# Designing a minibinder against a DUF3108 protein

The target is a DUF3108 domain-containing protein from Bacteroidota.

Target sequence: MNYLLLALCLGSFTCCQAQLVPSRQAYETKWAKPETGAMTWYVLRDTAAFELGSVTSQVVDSKDQLTLITTVTLKGMKGTWVDSSICAKATLKPIRHVSYNGQRDMVLDFDRVVTGFYTDKRLGKTTRISDTTRAAYFDSNIYPLLIRWLPLKEGFTQKLAIYDYNPSAKTGVITASVNEVSSSTYTSRKAGTRAVWLVDVTDEISNGKSRYFIDKADRKLWKQTIEAGGRSMMMVAVE

Starting binder: SLSNYITVAYAEVDEDYDVEVDVEDDTVYVTIDGEEFEFDIDDAEGHTVTHDDKTLWVDIIVVQMGDLYVVKVLLKDLN

Modelled complex:
Amino acid sequence: MNYLLLALCLGSFTCCQAQLVPSRQAYETKWAKPETGAMTWYVLRDTAAFELGSVTSQVVDSKDQLTLITTVTLKGMKGTWVDSSICAKATLKPIRHVSYNGQRDMVLDFDRVVTGFYTDKRLGKTTRISDTTRAAYFDSNIYPLLIRWLPLKEGFTQKLAIYDYNPSAKTGVITASVNEVSSSTYTSRKAGTRAVWLVDVTDEISNGKSRYFIDKADRKLWKQTIEAGGRSMMMVAVE
Amino acid sequence: SLSNYITVAYAEVDEDYDVEVDVEDDTVYVTIDGEEFEFDIDDAEGHTVTHDDKTLWVDIIVVQMGDLYVVKVLLKDLN
Repeated sequence: MNYLLLALCLGSFTCCQAQLVPSRQAYETKWAKPETGAMTWYVLRDTAAFELGSVTSQVVDSKDQLTLITTVTLKGMKGTWVDSSICAKATLKPIRHVSYNGQRDMVLDFDRVVTGFYTDKRLGKTTRISDTTRAAYFDSNIYPLLIRWLPLKEGFTQKLAIYDYNPSAKTGVITASVNEVSSSTYTSRKAGTRAVWLVDVTDEISNGKSRYFIDKADRKLWKQTIEAGGRSMMMVAVE
Repeated sequence: SLSNYITVAYAEVDEDYDVEVDVEDDTVYVTIDGEEFEFDIDDAEGHTVTHDDKTLWVDIIVVQMGDLYVVKVLLKDLN
């Protein structure tokens, strides 16, 4: 094989990097520490911000697994919305995702076949899940956490393969994309001015656009702006 | 369409009204102290209604959260 053919093959390999999937190189493990946090969720209308609810999160580190527990409390909603996502610590390969709220319960077990169920509580109907996707993916619920743990730098981009279940849309492997990373600041009331990465993200869950304000020193998410479905929203870290 | 799953939420801004919200098909039903008003979910930006000789501003906010939609009603007394 001559040098010209070998050079084209090497160039093709670098140009063909498509989507990040679970692997030992998927993220910078130094950032993956046990944590808790809370954010207040706002919808933006004209010049005002209206509180929609709150989101709490907990990252639990066990022997070989990471668990992300998120709890959403919406103002005026009875009960809570809880998601629990278990993945392999070494690679972030998904193991199990459960999601419970007053409207429906969902369970996903990730193996060669995605199995589980979706119980619509309004209809009293349970749908069995059996999805034979052969692609590799992250759990869609963990991708915002994964973005904080990427090797962020000026001009960094990355597409993520994520698995999402939605009975009202196509279920399966879809994309979340880091489209731009730049430097900025965020003014914390308690911690003063912080250097942050601004990370521009789109996903196929809602076709939304987000901007993450991620602390450069410890990868805390200070703020996320969201544009989706003609609505402007933001989440702000509780201090 | 929101016919599959709706998470209903509401908020009161200025007064202590008894507000109930429901969604069926593309219609949002807002009941204020027992009086029902109907809104098209696709035309849900601020409306004024008359209730007990008061003018109320009603704003309906619809946001997607994964496989569900959250419908939030904001109420403001304009009197």

All structures and outcomes here come from computational prediction of the interface, not from measurement.

## Binder strands 6 and 7 and their surroundings

How does M65F+L68S compare with the starting binder, the first reference? It ranks lower and is dropped. On strand 6, Phe65 keeps methionine's contacts with target Trp41 and Trp81 but loses Val72. On strand 7, Leu68 rests against target Trp81 and Arg104, whereas serine only grazes Asn101 and Arg104, and the binder shifts. Reduced nonpolar packing is a plausible cause, though neither change is isolated.

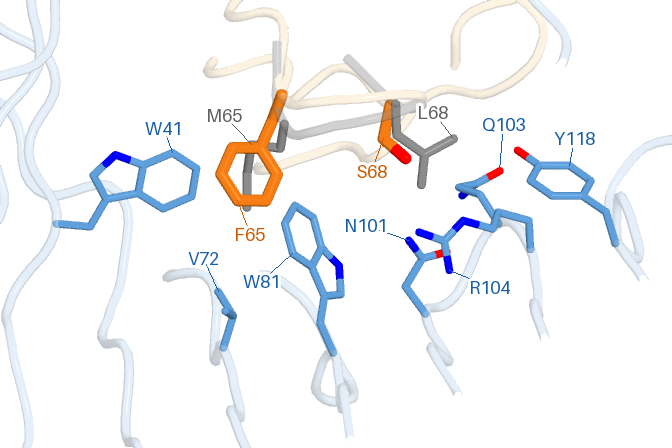
M65F+L68S, with old side chains gray, new ones orange and target residues, including Trp41, Trp81 and Arg104, blue. These views use one predicted model apiece and draw its polar contacts as dashes; the text counts only contacts that most of the models share.

What does I60F+Q64F do on strand 6? The design ranks far lower, with no reliably predicted binding arrangement. In the reference, Ile60 brushes target Arg231 and Gln64 lies against target Ser206. Two bulky rings may be hard to accommodate, but either could be responsible.

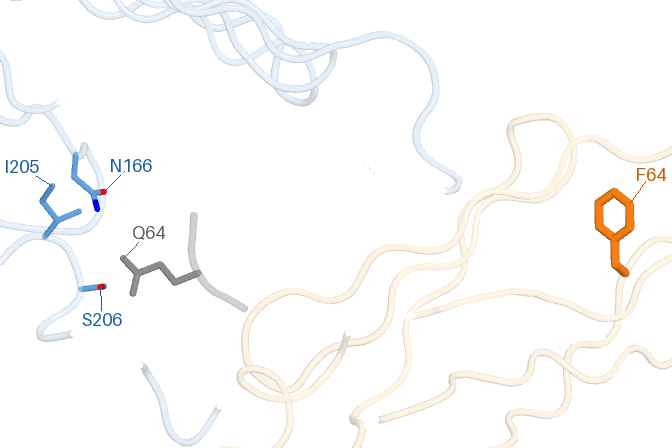
Q64F laid onto the reference pose, near target Asn166, Ile205 and Ser206.

Does D22L, on strand 2, matter? The ranking hardly moves, so the reference stays. Asp22 only just reaches target Arg122, and leucine finds no lasting partner. This marginal charge pairing seems dispensable.

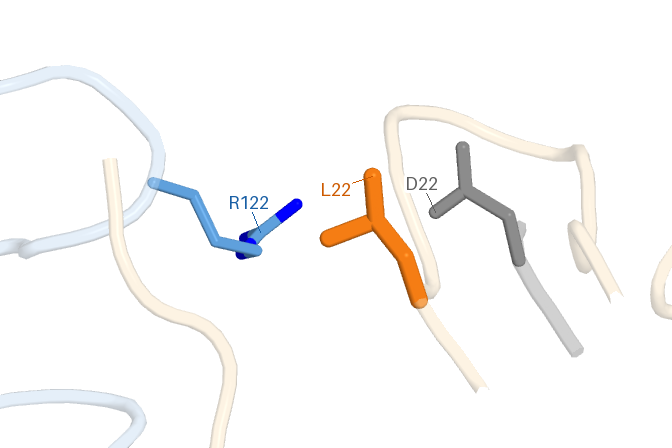
D22L beside target Arg122.

How does I60D+L68H fare? It is computed to be strongly unfavorable, and no dependable pose emerges. Aspartate puts a charge on strand 6 near target Arg231, while histidine replaces the leucine lying against target Trp81 and Arg104. Losing two nonpolar side chains could harm the interface or the binder's own fold.

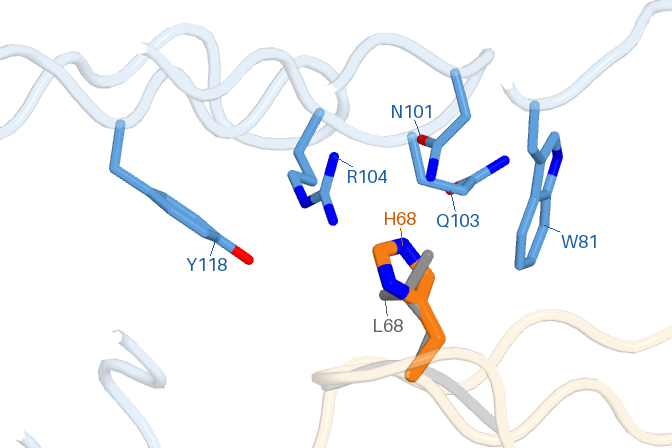
L68H among target Trp81, Asn101 and Arg104.

## Around target Val43 and Arg45

What follows from shortening a strand 6 side chain with I61V? The design ranks about level with the reference and is not kept. Valine preserves isoleucine's contact with target Val43 and also meets Arg231, while binder Leu74 leaves target Phe50. Isoleucine's extra carbon appears unnecessary.

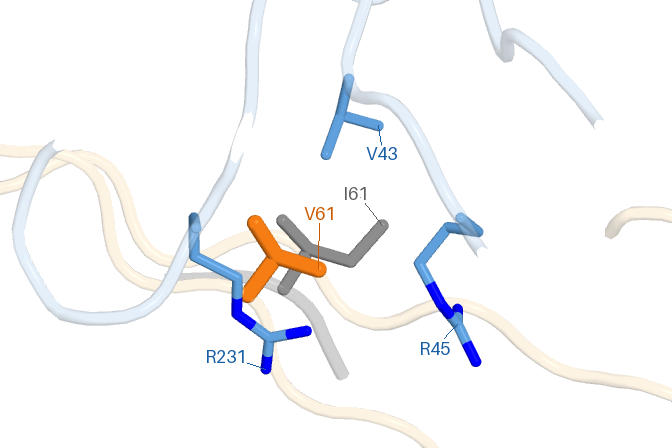
I61V near target Val43, Arg45 and Arg231.

And shortening a loop residue with E45D? This is computed to be neutral and is set aside. Glutamate skims target Arg45, and aspartate skims both Arg45 and Arg231. Target Arg231 also gains a salt bridge from binder Asp59 and a hydrogen bond from the backbone of binder Ala44, so added polar contacts need not raise the ranking.

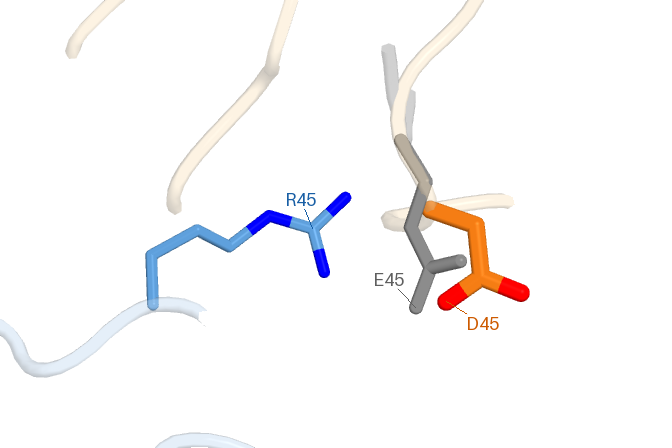
E45D beside target Arg45.

What does a hydroxyl bring in I61T? The ranking is essentially unchanged, and Ile61 stays. Threonine, branched like isoleucine and valine, still sits against target Val43 and adds a hydrogen bond to Arg45, while binder Leu74 loses target Phe50. The shared branched shape may be what this position needs.

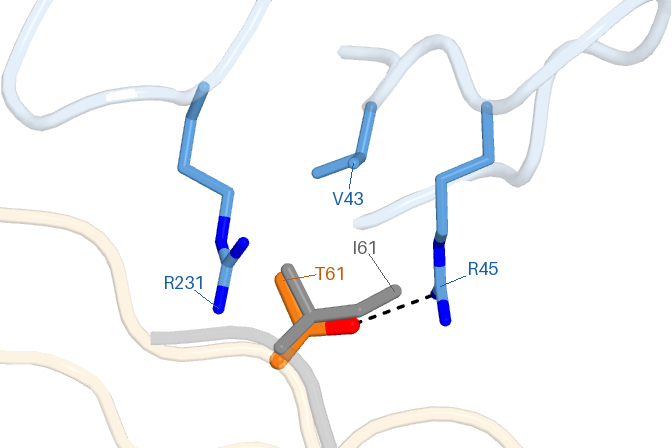
I61T with target Val43, Arg45 and Arg231.

How does I61E+D67L compare? It ranks far lower, and the binder cannot be placed with confidence. In the reference, the loop residue Asp67 forms a salt bridge with target Arg104 and a hydrogen bond with Tyr118, neither of which a leucine side chain can make. Glutamate meanwhile brings charge to the position facing nonpolar target Val43. Either mismatch could explain the result.

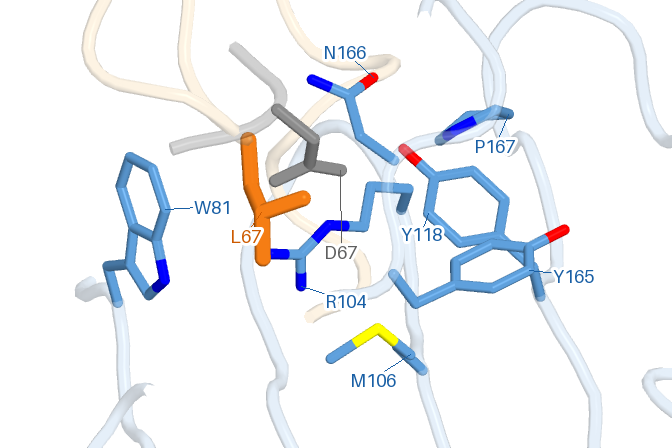
D67L laid onto the reference pose, among target Arg104, Tyr118 and Asn166.

What happens when E45L removes a loop charge? The design ranks about the same and is not adopted. Glutamate's faint contact with target Arg45 disappears, and leucine makes no stable replacement. Together with E45D, this suggests that binder position 45 contributes little here.

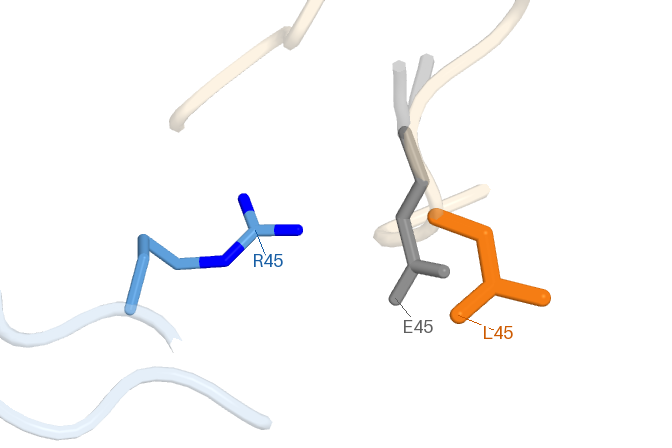
E45L beside target Arg45.

## The central strands and the binder's N-terminal loop

What comes of enlarging a strand 6 residue with V63I? The computed effect is negligible, so valine stays. Val63 touches target Met233, and isoleucine reaches Trp41 and Leu52 as well. There seems to be room for it, but the contacts do not explain why the extra packing earns nothing.

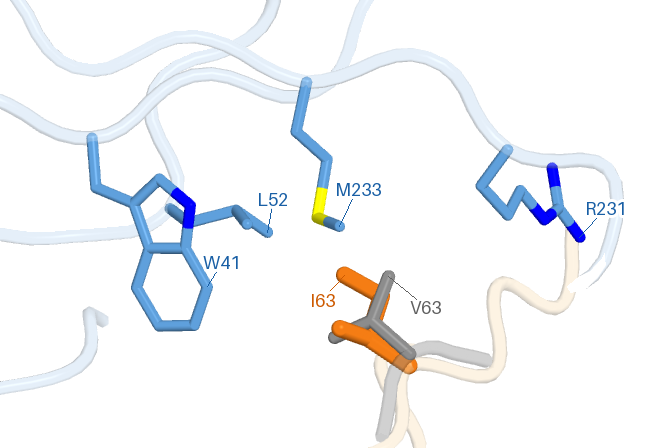
V63I among target Trp41, Leu52 and Met233.

Where does Y5D+I60E rank? Lower than the reference. In the N-terminal loop, Tyr5 grazes target Gln103, whereas Asp5 meets target Ser168 and forms a backbone hydrogen bond to it. Position 60 trades a glancing contact with target Arg231 for one with Arg45. These contacts offer no clear cause, though a charge replacing Ile60 might unsettle strand 6.

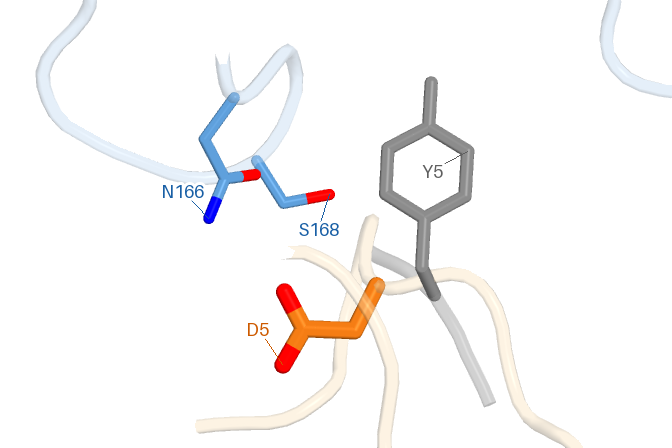
Y5D near target Asn166 and Ser168, with the old binder laid onto the new pose.

What about the neighboring changes Q64I+M65A? The pair is computed to be highly unfavorable, leaving no trustworthy pose. Alanine is too short to fill the space Met65 occupies among target Trp41, Val72 and Trp81, and isoleucine replaces the glutamine against target Ser206. An emptied hydrophobic site is a reasonable suspect, but the two effects cannot be separated.

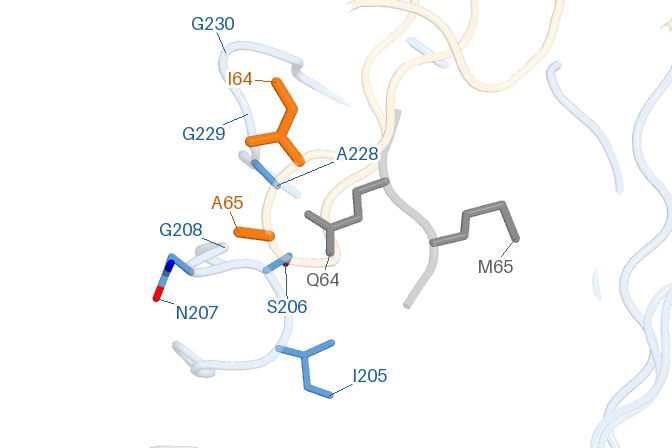
Q64I+M65A laid onto the reference pose, near target Ile205, Ser206 and Gly229.

How do two histidines on strand 7, L68H+L74H, perform? The design ranks lower and its pose shifts. His68 keeps leucine's contact with target Trp81 and exchanges packing against Arg104 for a hydrogen bond to Asn101. His74 loses the contact that binder Leu74 makes with target Phe50. Leucine probably suits these aromatic surfaces better at one or both positions.

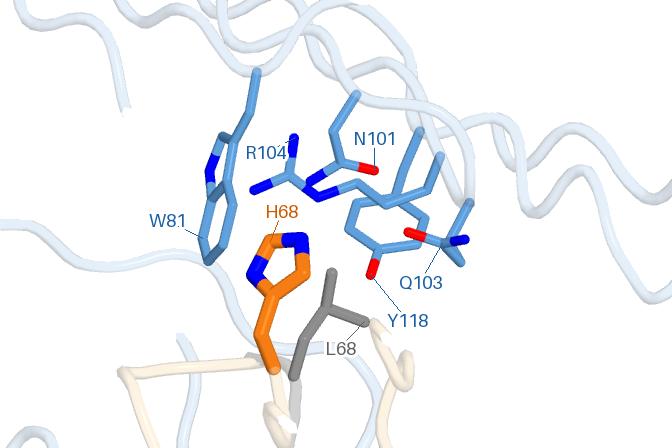
L68H with target Trp81, Asn101 and Arg104.

Does a ring in the N-terminal loop, I6F, make a difference? Hardly any to the ranking, and the starting binder remains the reference. Both side chains merely brush target Gln103. Gains elsewhere, such as binder Val70 against target Trp41, may offset losses such as binder Gln64 against target Ser206.

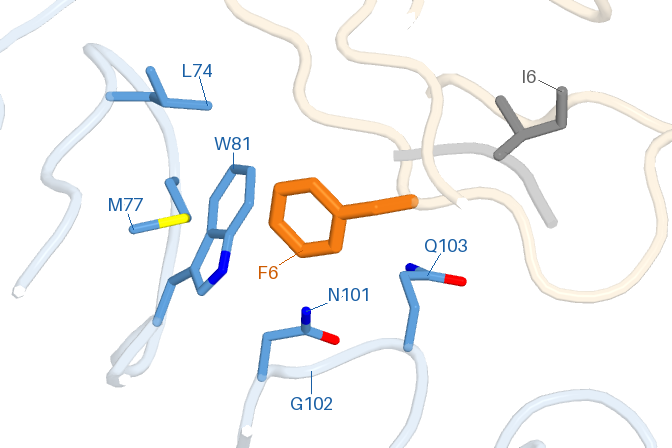
I6F near target Met77, Trp81 and Gln103.

## Around target Gly76 and Phe50

What does removing a hydroxyl with Y10F do on strand 1? The design ranks higher and becomes the reference. Tyr10 scarcely reaches target Lys75, but Phe10 settles against target Leu74, Gly76 and Met77. The pose shifts, bringing binder Tyr5 onto target Ser168 and binder Ile6 onto target Arg104. Burying a hydroxyl without a partner is costly, which may be why the plain ring suits this nonpolar patch.

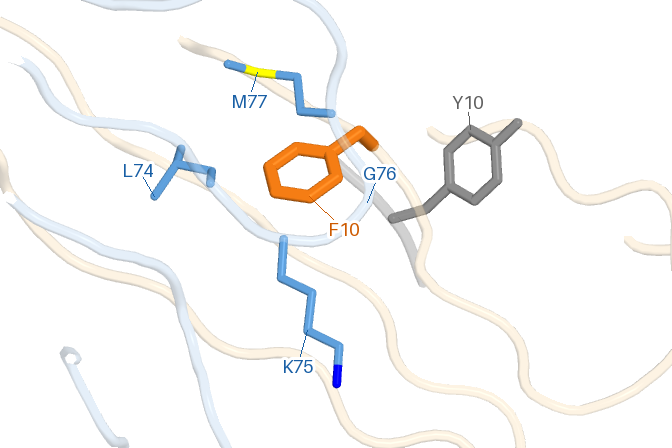
Y10F near target Leu74, Lys75, Gly76 and Met77, with the old binder laid onto the new pose.

How does F10Y+L74G compare with this reference? It ranks far lower, so Phe10 and binder Leu74 stay. The restored tyrosine leaves target Leu74, Gly76 and Met77 and again only grazes Lys75, while the pose shifts and the loop's recent gains vanish. Binder position 74 has no consistent target contact before or after, but glycine could loosen strand 7 and add to the cost of the reversal.

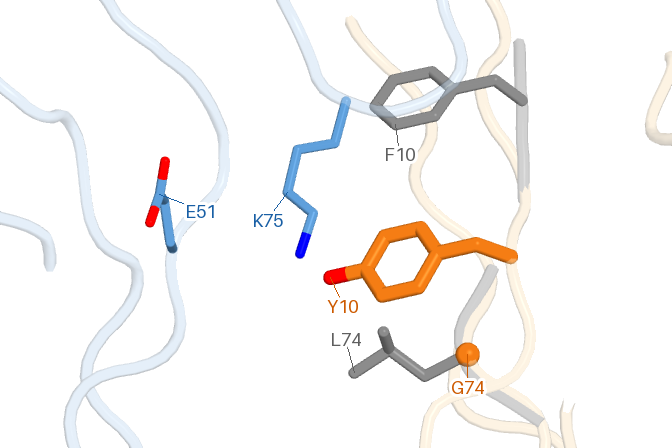
F10Y+L74G near target Glu51 and Lys75, with the old binder laid onto the new pose.

What is the effect of D59L+V70I, on strands 6 and 7? It is computed to be favorable, and both changes are kept. Position 59 gives up a salt bridge with target Arg45 to lie against Phe50, where binder Trp57 joins it. Ile70 retains valine's contact with target Leu74 and extends to Trp41 and Trp81. Broader hydrophobic packing plausibly outweighs the lost charge pairs, which include binder Glu45 with target Arg45, though neither change can be credited alone.

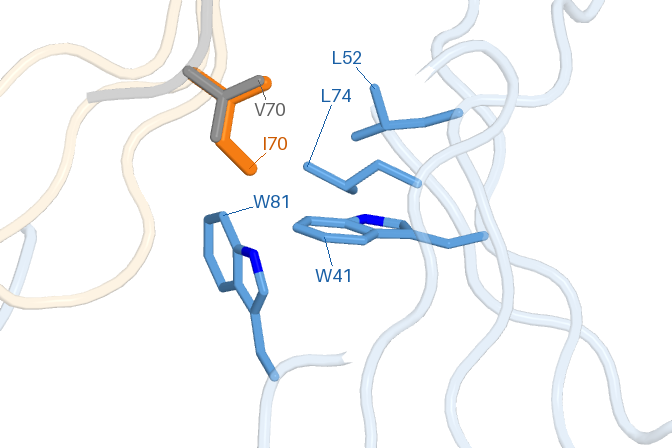
V70I among target Trp41, Leu52, Leu74 and Trp81.

## The whole interface

The best design carries Y10F+D59L+V70I and ranks far higher than the start, with a confidently predicted interface.

Final binder: SLSNYITVAFAEVDEDYDVEVDVEDDTVYVTIDGEEFEFDIDDAEGHTVTHDDKTLWVLIIVVQMGDLYIVKVLLKDLN

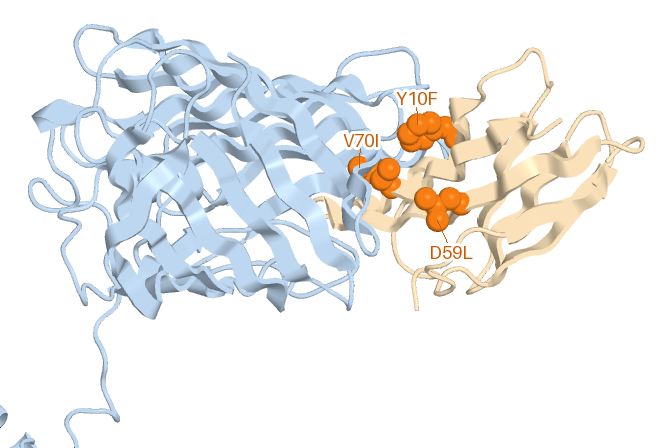
The final complex, with the target pale blue, the binder pale orange and the side chains of Y10F+D59L+V70I as orange spheres.

The predictions favor a binder that covers the target's nonpolar surfaces. Binder Met65, Leu68 and Ile70 together cover target Trp41 and Trp81, while binder Trp57, Leu59 and Leu74 gather at target Phe50. The clearest single preference is phenylalanine over tyrosine at position 10, against target Leu74, Gly76 and Met77. Branched side chains serve at position 61 (isoleucine, valine or threonine) and position 63 (valine or isoleucine). Binder Asp67 supplies a likely polar anchor at target Arg104 and Tyr118, whereas the charges at binder positions 22 and 45 appear optional in the starting design.

The evidence on what else to avoid comes from paired changes and is less certain. The predictions disfavor designs that shrink Met65 or make it aromatic, put polar residues at 68, remove the charge at 67, place acids or a ring at 60, make 64 hydrophobic, or replace binder Leu74 with glycine or histidine.